# Design review: a nanobody against bacterial CDP-paratose 2-epimerase

Target sequence: MMRLYFEAEVKSPVLDVKKRFNQELFLKLKPPFMSLELERFDGCERGDEVHLKMGLPGFLQNWVSHITDSSQTESAWEFIDEGKELPHPFTYWKHIHRVEKINETSSRISDSINYRCQSPLLEKLLWGPLWLSFSIRPRVYREVFGG

Starting nanobody: QVQLQESGGGLVQAGGSLTLSCAVSGLTFSNLAMGWFRQAPGKEREFVAAISAGDGSTYYTDSVKGRFTISRDNAKNTVFLQMNSLKPEDTAVYYCAATTTRRPDRLYNPENYLYWGQGTQVTVSS

The site on the epimerase comprised strand residues L38 to F41, G47 and D48, loop residues D42, E45 and R46, and helix residues Q23 and E24. It was acidic overall, with backbone groups available for hydrogen bonding.

The nanobody, numbered sequentially rather than by an antibody scheme, met this surface mainly through its CDR3 loop. All structures and binding effects here are model predictions, and experiments might show something different.

## T101->S

Introduced into the starting binder, T101->S was a neutral change for predicted binding. In CDR3, T101 had only grazed target F41 and D42, whereas S101 formed a backbone-to-backbone hydrogen bond with F41. Removing the methyl group and gaining that bond brought no evident benefit, so the starting design remained the baseline.

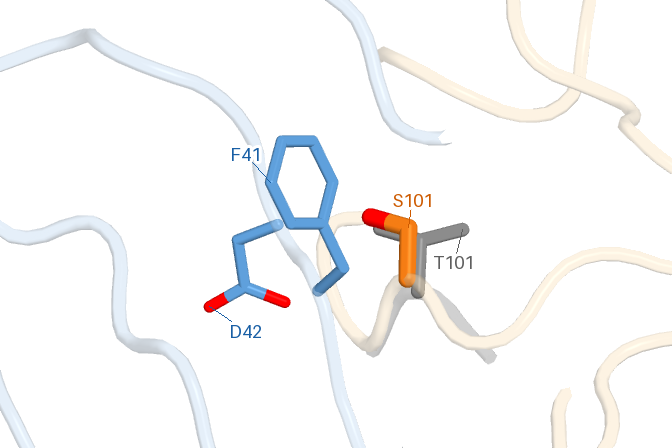
T101->S beside target F41 and D42, with the old side chain in gray, the new one in orange and target residues in blue. Only one of the repeated predictions is pictured each time, with dashes for its possible hydrogen bonds; the description keeps to bonds found in a majority of the models.

## R106->L

The R106->L candidate was dropped, as it was predicted to bind far worse. This CDR3 arginine had hydrogen-bonded to the backbone of target D42 and formed a salt bridge with D48. With leucine, the binder could not be placed reliably on the target. A purely hydrophobic side chain was probably a poor match for such polar, acidic surroundings.

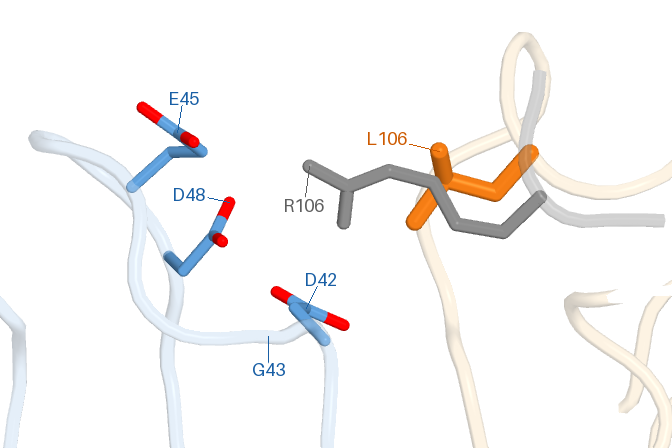
R106->L with target D42, G43, E45 and D48.

## R102->L

The binder bearing R102->L was predicted to engage the target far less tightly than the baseline. R102, in CDR3, had packed against target R40 despite their shared positive charge, while its backbone hydrogen-bonded to D42. Leucine removed the like-charge pairing but left no convincing binding mode. Arginine's packing, or its charge near an acidic site, may have outweighed any local repulsion.

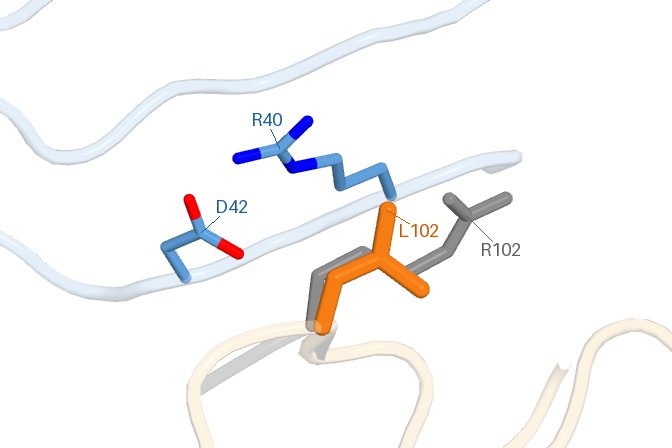
R102->L with target R40 and D42.

## N112->M

In the model, N112->M was a neutral swap for binding. N112 in CDR3 had made no consistent contact. M112 lay against target D42 and hydrogen-bonded to Q23 through its backbone, and binder E111 came to rest on target K19. The added contacts did not translate into an advantage, and the swap was not kept.

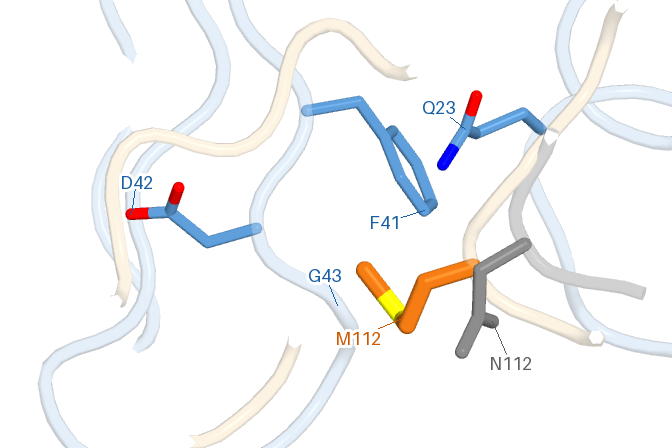
N112->M with target Q23, F41, D42 and G43.

## R106->T

The R106->T candidate showed neither gain nor loss in predicted binding. Threonine only brushed target D42, giving up arginine's hydrogen bond to that backbone and its salt bridge with D48. Those bonds therefore appeared dispensable, which suggested that leucine's trouble had come from its own hydrophobicity or shape. The baseline kept R106.

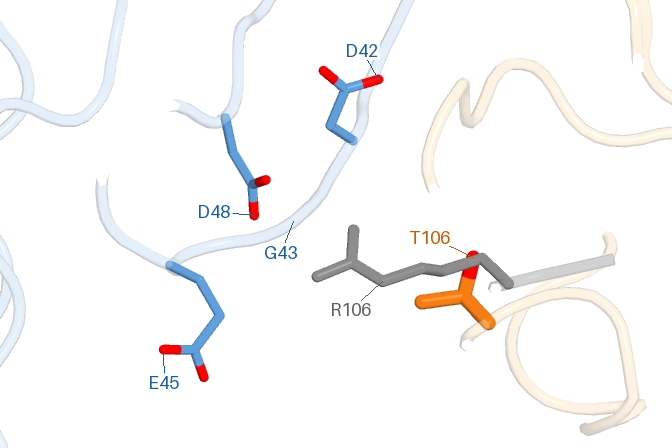
R106->T with target D42, G43, E45 and D48.

## N31->S

With N31->S, the binder was expected to hold the target about as tightly as the baseline. This CDR1 position skimmed target E39 with either side chain. So marginal a contact probably left little to distinguish two small polar residues, and N31 stayed.

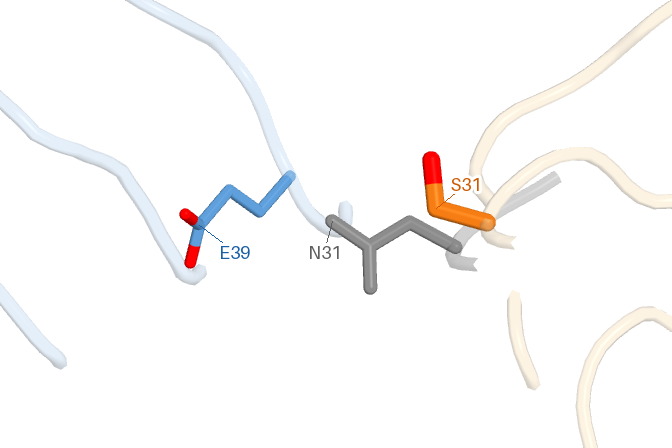
N31->S beside target E39.

## T101->E

Introduced into this binder, T101->E was a large setback for predicted binding. Threonine's light contact with target F41 and D42 gave way to a complex with no dependable arrangement. Since serine had been tolerated, a plausible cause was glutamate's negative charge close to D42, though its greater length could also have contributed.

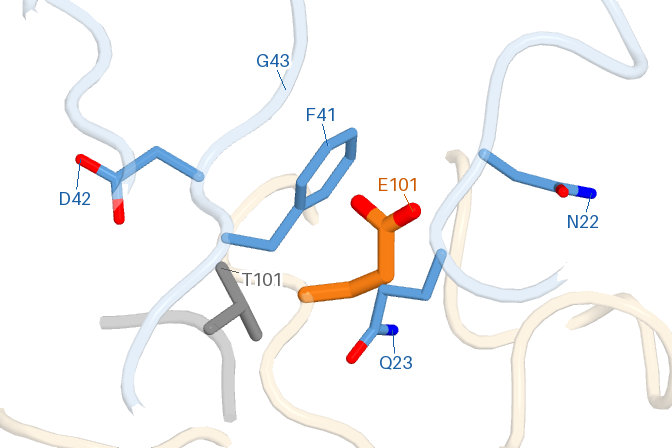
T101->E with target N22, Q23, F41, D42 and G43.

## R103->S

The R103->S candidate was rejected, with far worse computed binding. R103 in CDR3 had rested against target D42, hydrogen-bonded to the backbone of G47 and formed a salt bridge with D48. With serine, the binder's placement became uncertain. A short, neutral side chain presumably had neither the reach nor the charge to take over.

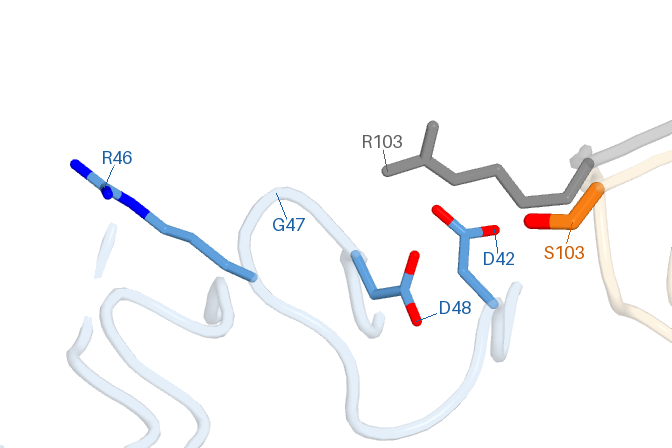
R103->S with target D42, R46, G47 and D48.

## R103->G

The binder carrying R103->G engaged the target far less tightly than the baseline in the model. Glycine removed the whole side chain that had spanned target D42, G47 and D48, and no clear docking emerged. Extra loop flexibility might have played a part, but losing arginine's contacts was the simpler explanation, since it also covered serine.

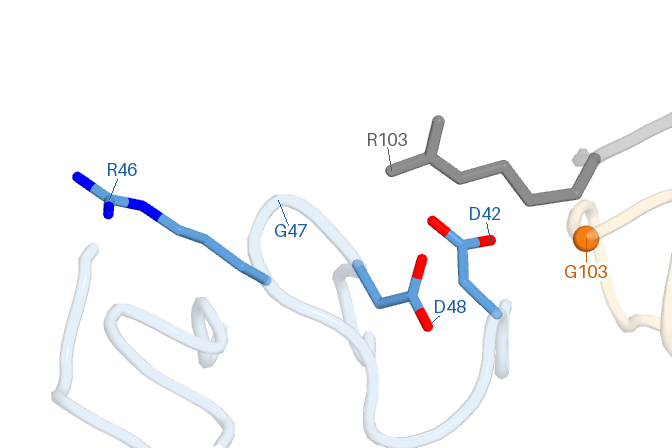
R103->G with target D42, R46, G47 and D48.

## N31->L

The N31->L swap was neutral for predicted binding. Leucine packed against target E39, which asparagine had hardly reached. Hydrophobic contact with a charged residue at the edge of the site probably offered little reward. As with serine, the position seemed permissive, and the baseline was unchanged.

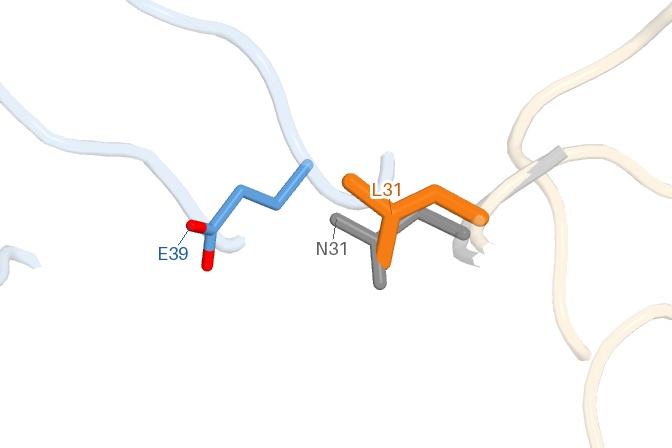
N31->L beside target E39.

## R106->N

The R106->N candidate brought no gain and no loss in computed binding. Asparagine preserved the hydrogen bond to the backbone of target D42 but lost the D48 salt bridge, while binder R103 picked up packing against target E45. Together with threonine, it suggested that polarity mattered more than positive charge at position 106. The swap was not carried forward.

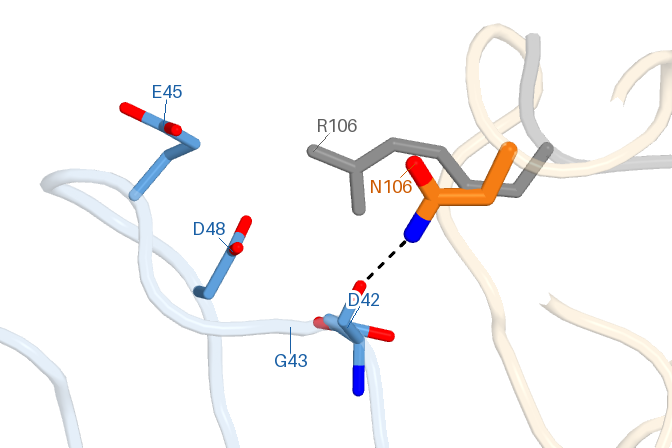
R106->N with target D42, G43, E45 and D48.

## R103->Y

The binder bearing R103->Y was predicted to hold the target much more weakly than the baseline. No trustworthy complex replaced the one in which arginine had met target D42, G47 and D48. Tyrosine offered bulk and a hydroxyl group, but these apparently could not stand in for a flexible chain with a positively charged tip.

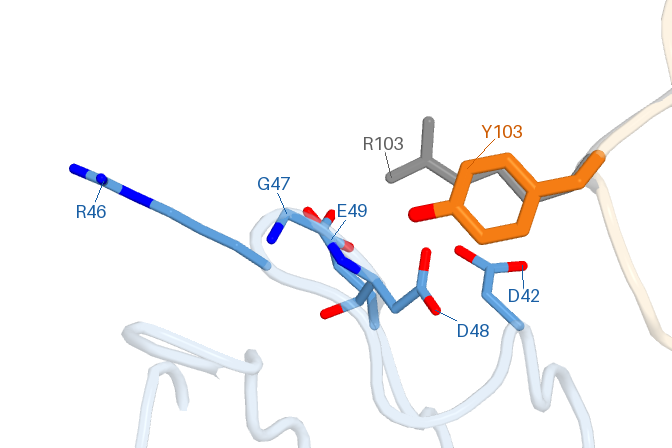
R103->Y laid onto the earlier design's pose, with target D42, R46, G47, D48 and E49.

## R103->H

Placed in the baseline, R103->H was a major setback for modelled binding, and the binder's position on the target was left unresolved. Histidine can form hydrogen bonds, but it is shorter than arginine and mostly uncharged at neutral pH. It probably could not reproduce the reach to target G47 or the salt bridge with D48.

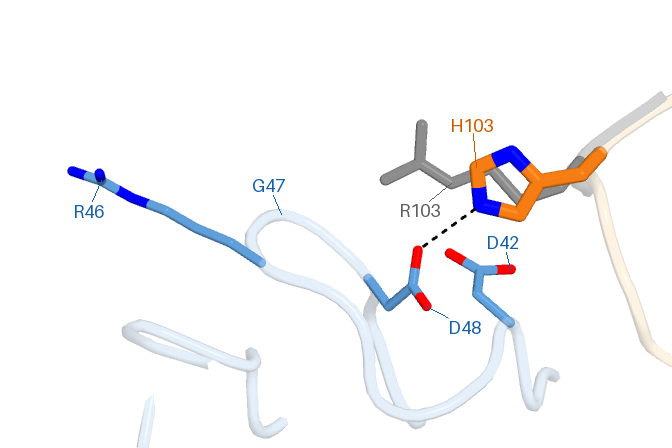
R103->H with target D42, R46, G47 and D48.

## T99->I

The T99->I candidate was dropped for far worse predicted binding. T99, near the start of CDR3, had made only glancing contact with target Q23, yet isoleucine left the binder without a well-defined fit. The contacts did not explain so large a loss. Threonine's hydroxyl or smaller size may have helped maintain the loop's shape.

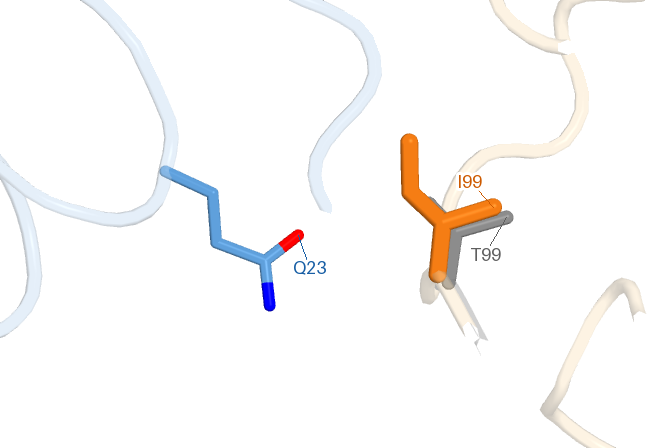
T99->I beside target Q23.

## T101->N

The binder bearing T101->N was predicted to engage the target more tightly than the baseline. Where threonine had scarcely met target F41 and D42, asparagine packed against D42 and hydrogen-bonded to its backbone. Its neutral amide plausibly supplied reach that serine and threonine lacked, without glutamate's negative charge. This candidate became the new baseline.

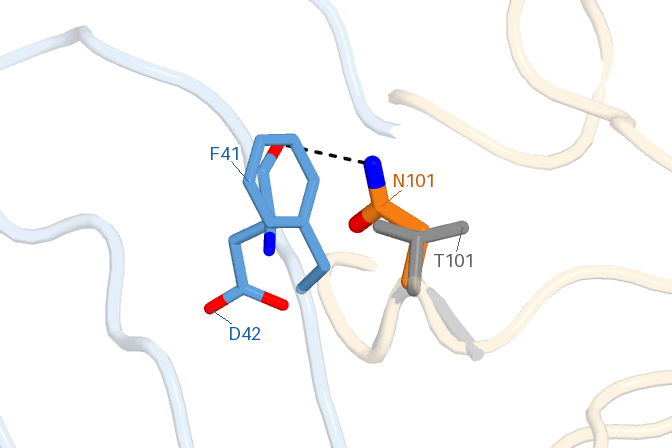
T101->N with target F41 and D42.

## T100->L

Introduced into the baseline carrying N101, T100->L was an improvement for predicted binding. T100 in CDR3 had packed against target E39 and R40, with side-chain hydrogen bonds to Q23 and the F41 backbone. Leucine surrendered those bonds and packed against L38 and R40, while the backbone-to-backbone bond with F41 persisted. Hydrophobic contact with L38 and the aliphatic stem of R40 probably more than repaid the loss. The swap joined the baseline.

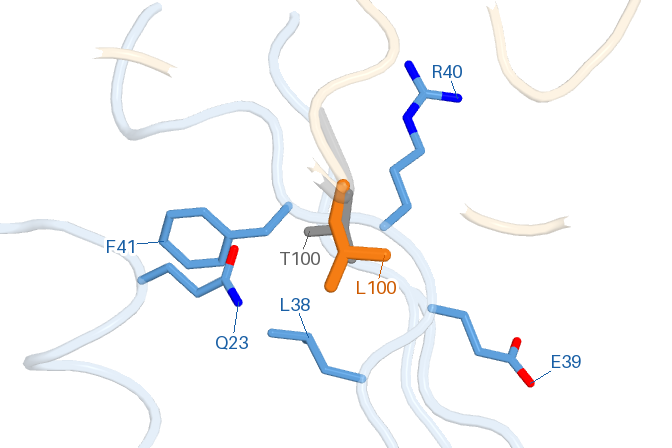
T100->L with target Q23, L38, E39, R40 and F41.

## R103->E

The R103->E candidate was discarded, as its computed binding was far worse than that of the baseline carrying L100 and N101. Arginine had still contacted target D42, G47 and D48, whereas glutamate yielded no credible bound structure. Repulsion from the two aspartates was likely, although the earlier swaps here suggested that losing arginine was damaging enough.

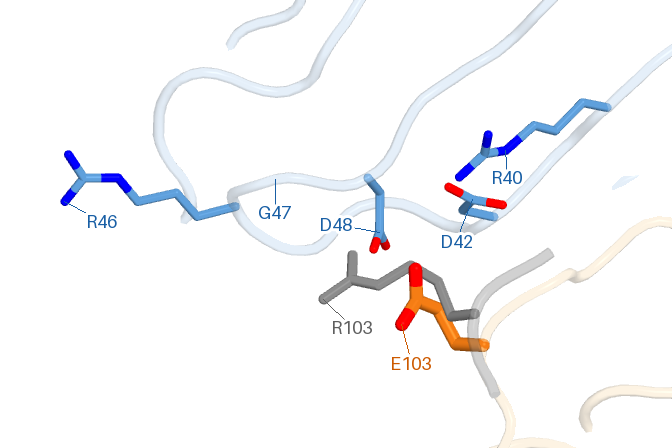
R103->E with target R40, D42, R46, G47 and D48.

## T100->L + T101->N

The best design carried T100->L + T101->N. It was predicted to bind far better than the starting nanobody, and its interface was modelled with confidence.

Final sequence: QVQLQESGGGLVQAGGSLTLSCAVSGLTFSNLAMGWFRQAPGKEREFVAAISAGDGSTYYTDSVKGRFTISRDNAKNTVFLQMNSLKPEDTAVYYCAATLNRRPDRLYNPENYLYWGQGTQVTVSS

Binder residues L100 to R103 lay along the target from L38 to D42 and reached across to G47 and D48. Binder R106 kept its bond to the D42 backbone and formed salt bridges with E45 and D48. At the margins, binder N31 packed against target E39, while binder L114 rested on target Q23 and binder Y115 hydrogen-bonded to it.

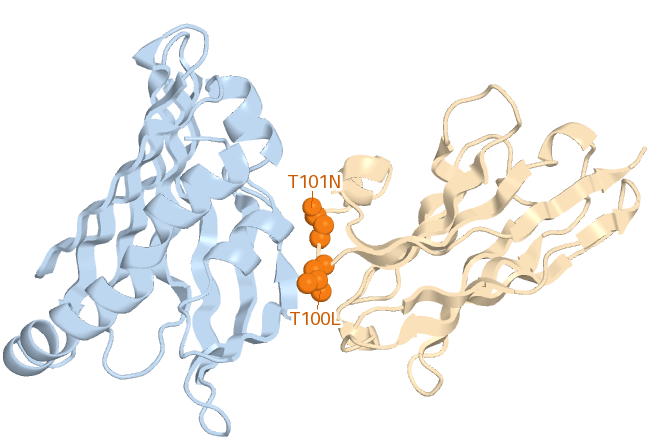
The whole final complex, with the target in pale blue, the binder in pale orange and the side chains from T100->L + T101->N as orange spheres.

## What this target wants from a binder

The predictions favored a CDR3 that paired with the target backbone at F41 and D42 and carried a positive charge toward D48. Binder position 103 called for arginine, since small, aromatic and acidic replacements all fared far worse. Position 100 benefited from hydrophobic leucine against target L38 and R40, and position 101 from a neutral amide able to reach the D42 backbone.

Binder position 106 accepted arginine, threonine or asparagine, pointing to a need for polarity more than for a salt bridge. Positions 31 and 112 tolerated the swaps tried, but extra contacts there earned nothing.

The predictions argued against an acidic residue at binder position 101 or 103, and against leucine at 102 or 106. They also favored keeping R102 despite its like-charged neighbor on the target, and T99 despite its minimal contact, although only one replacement was tried for each.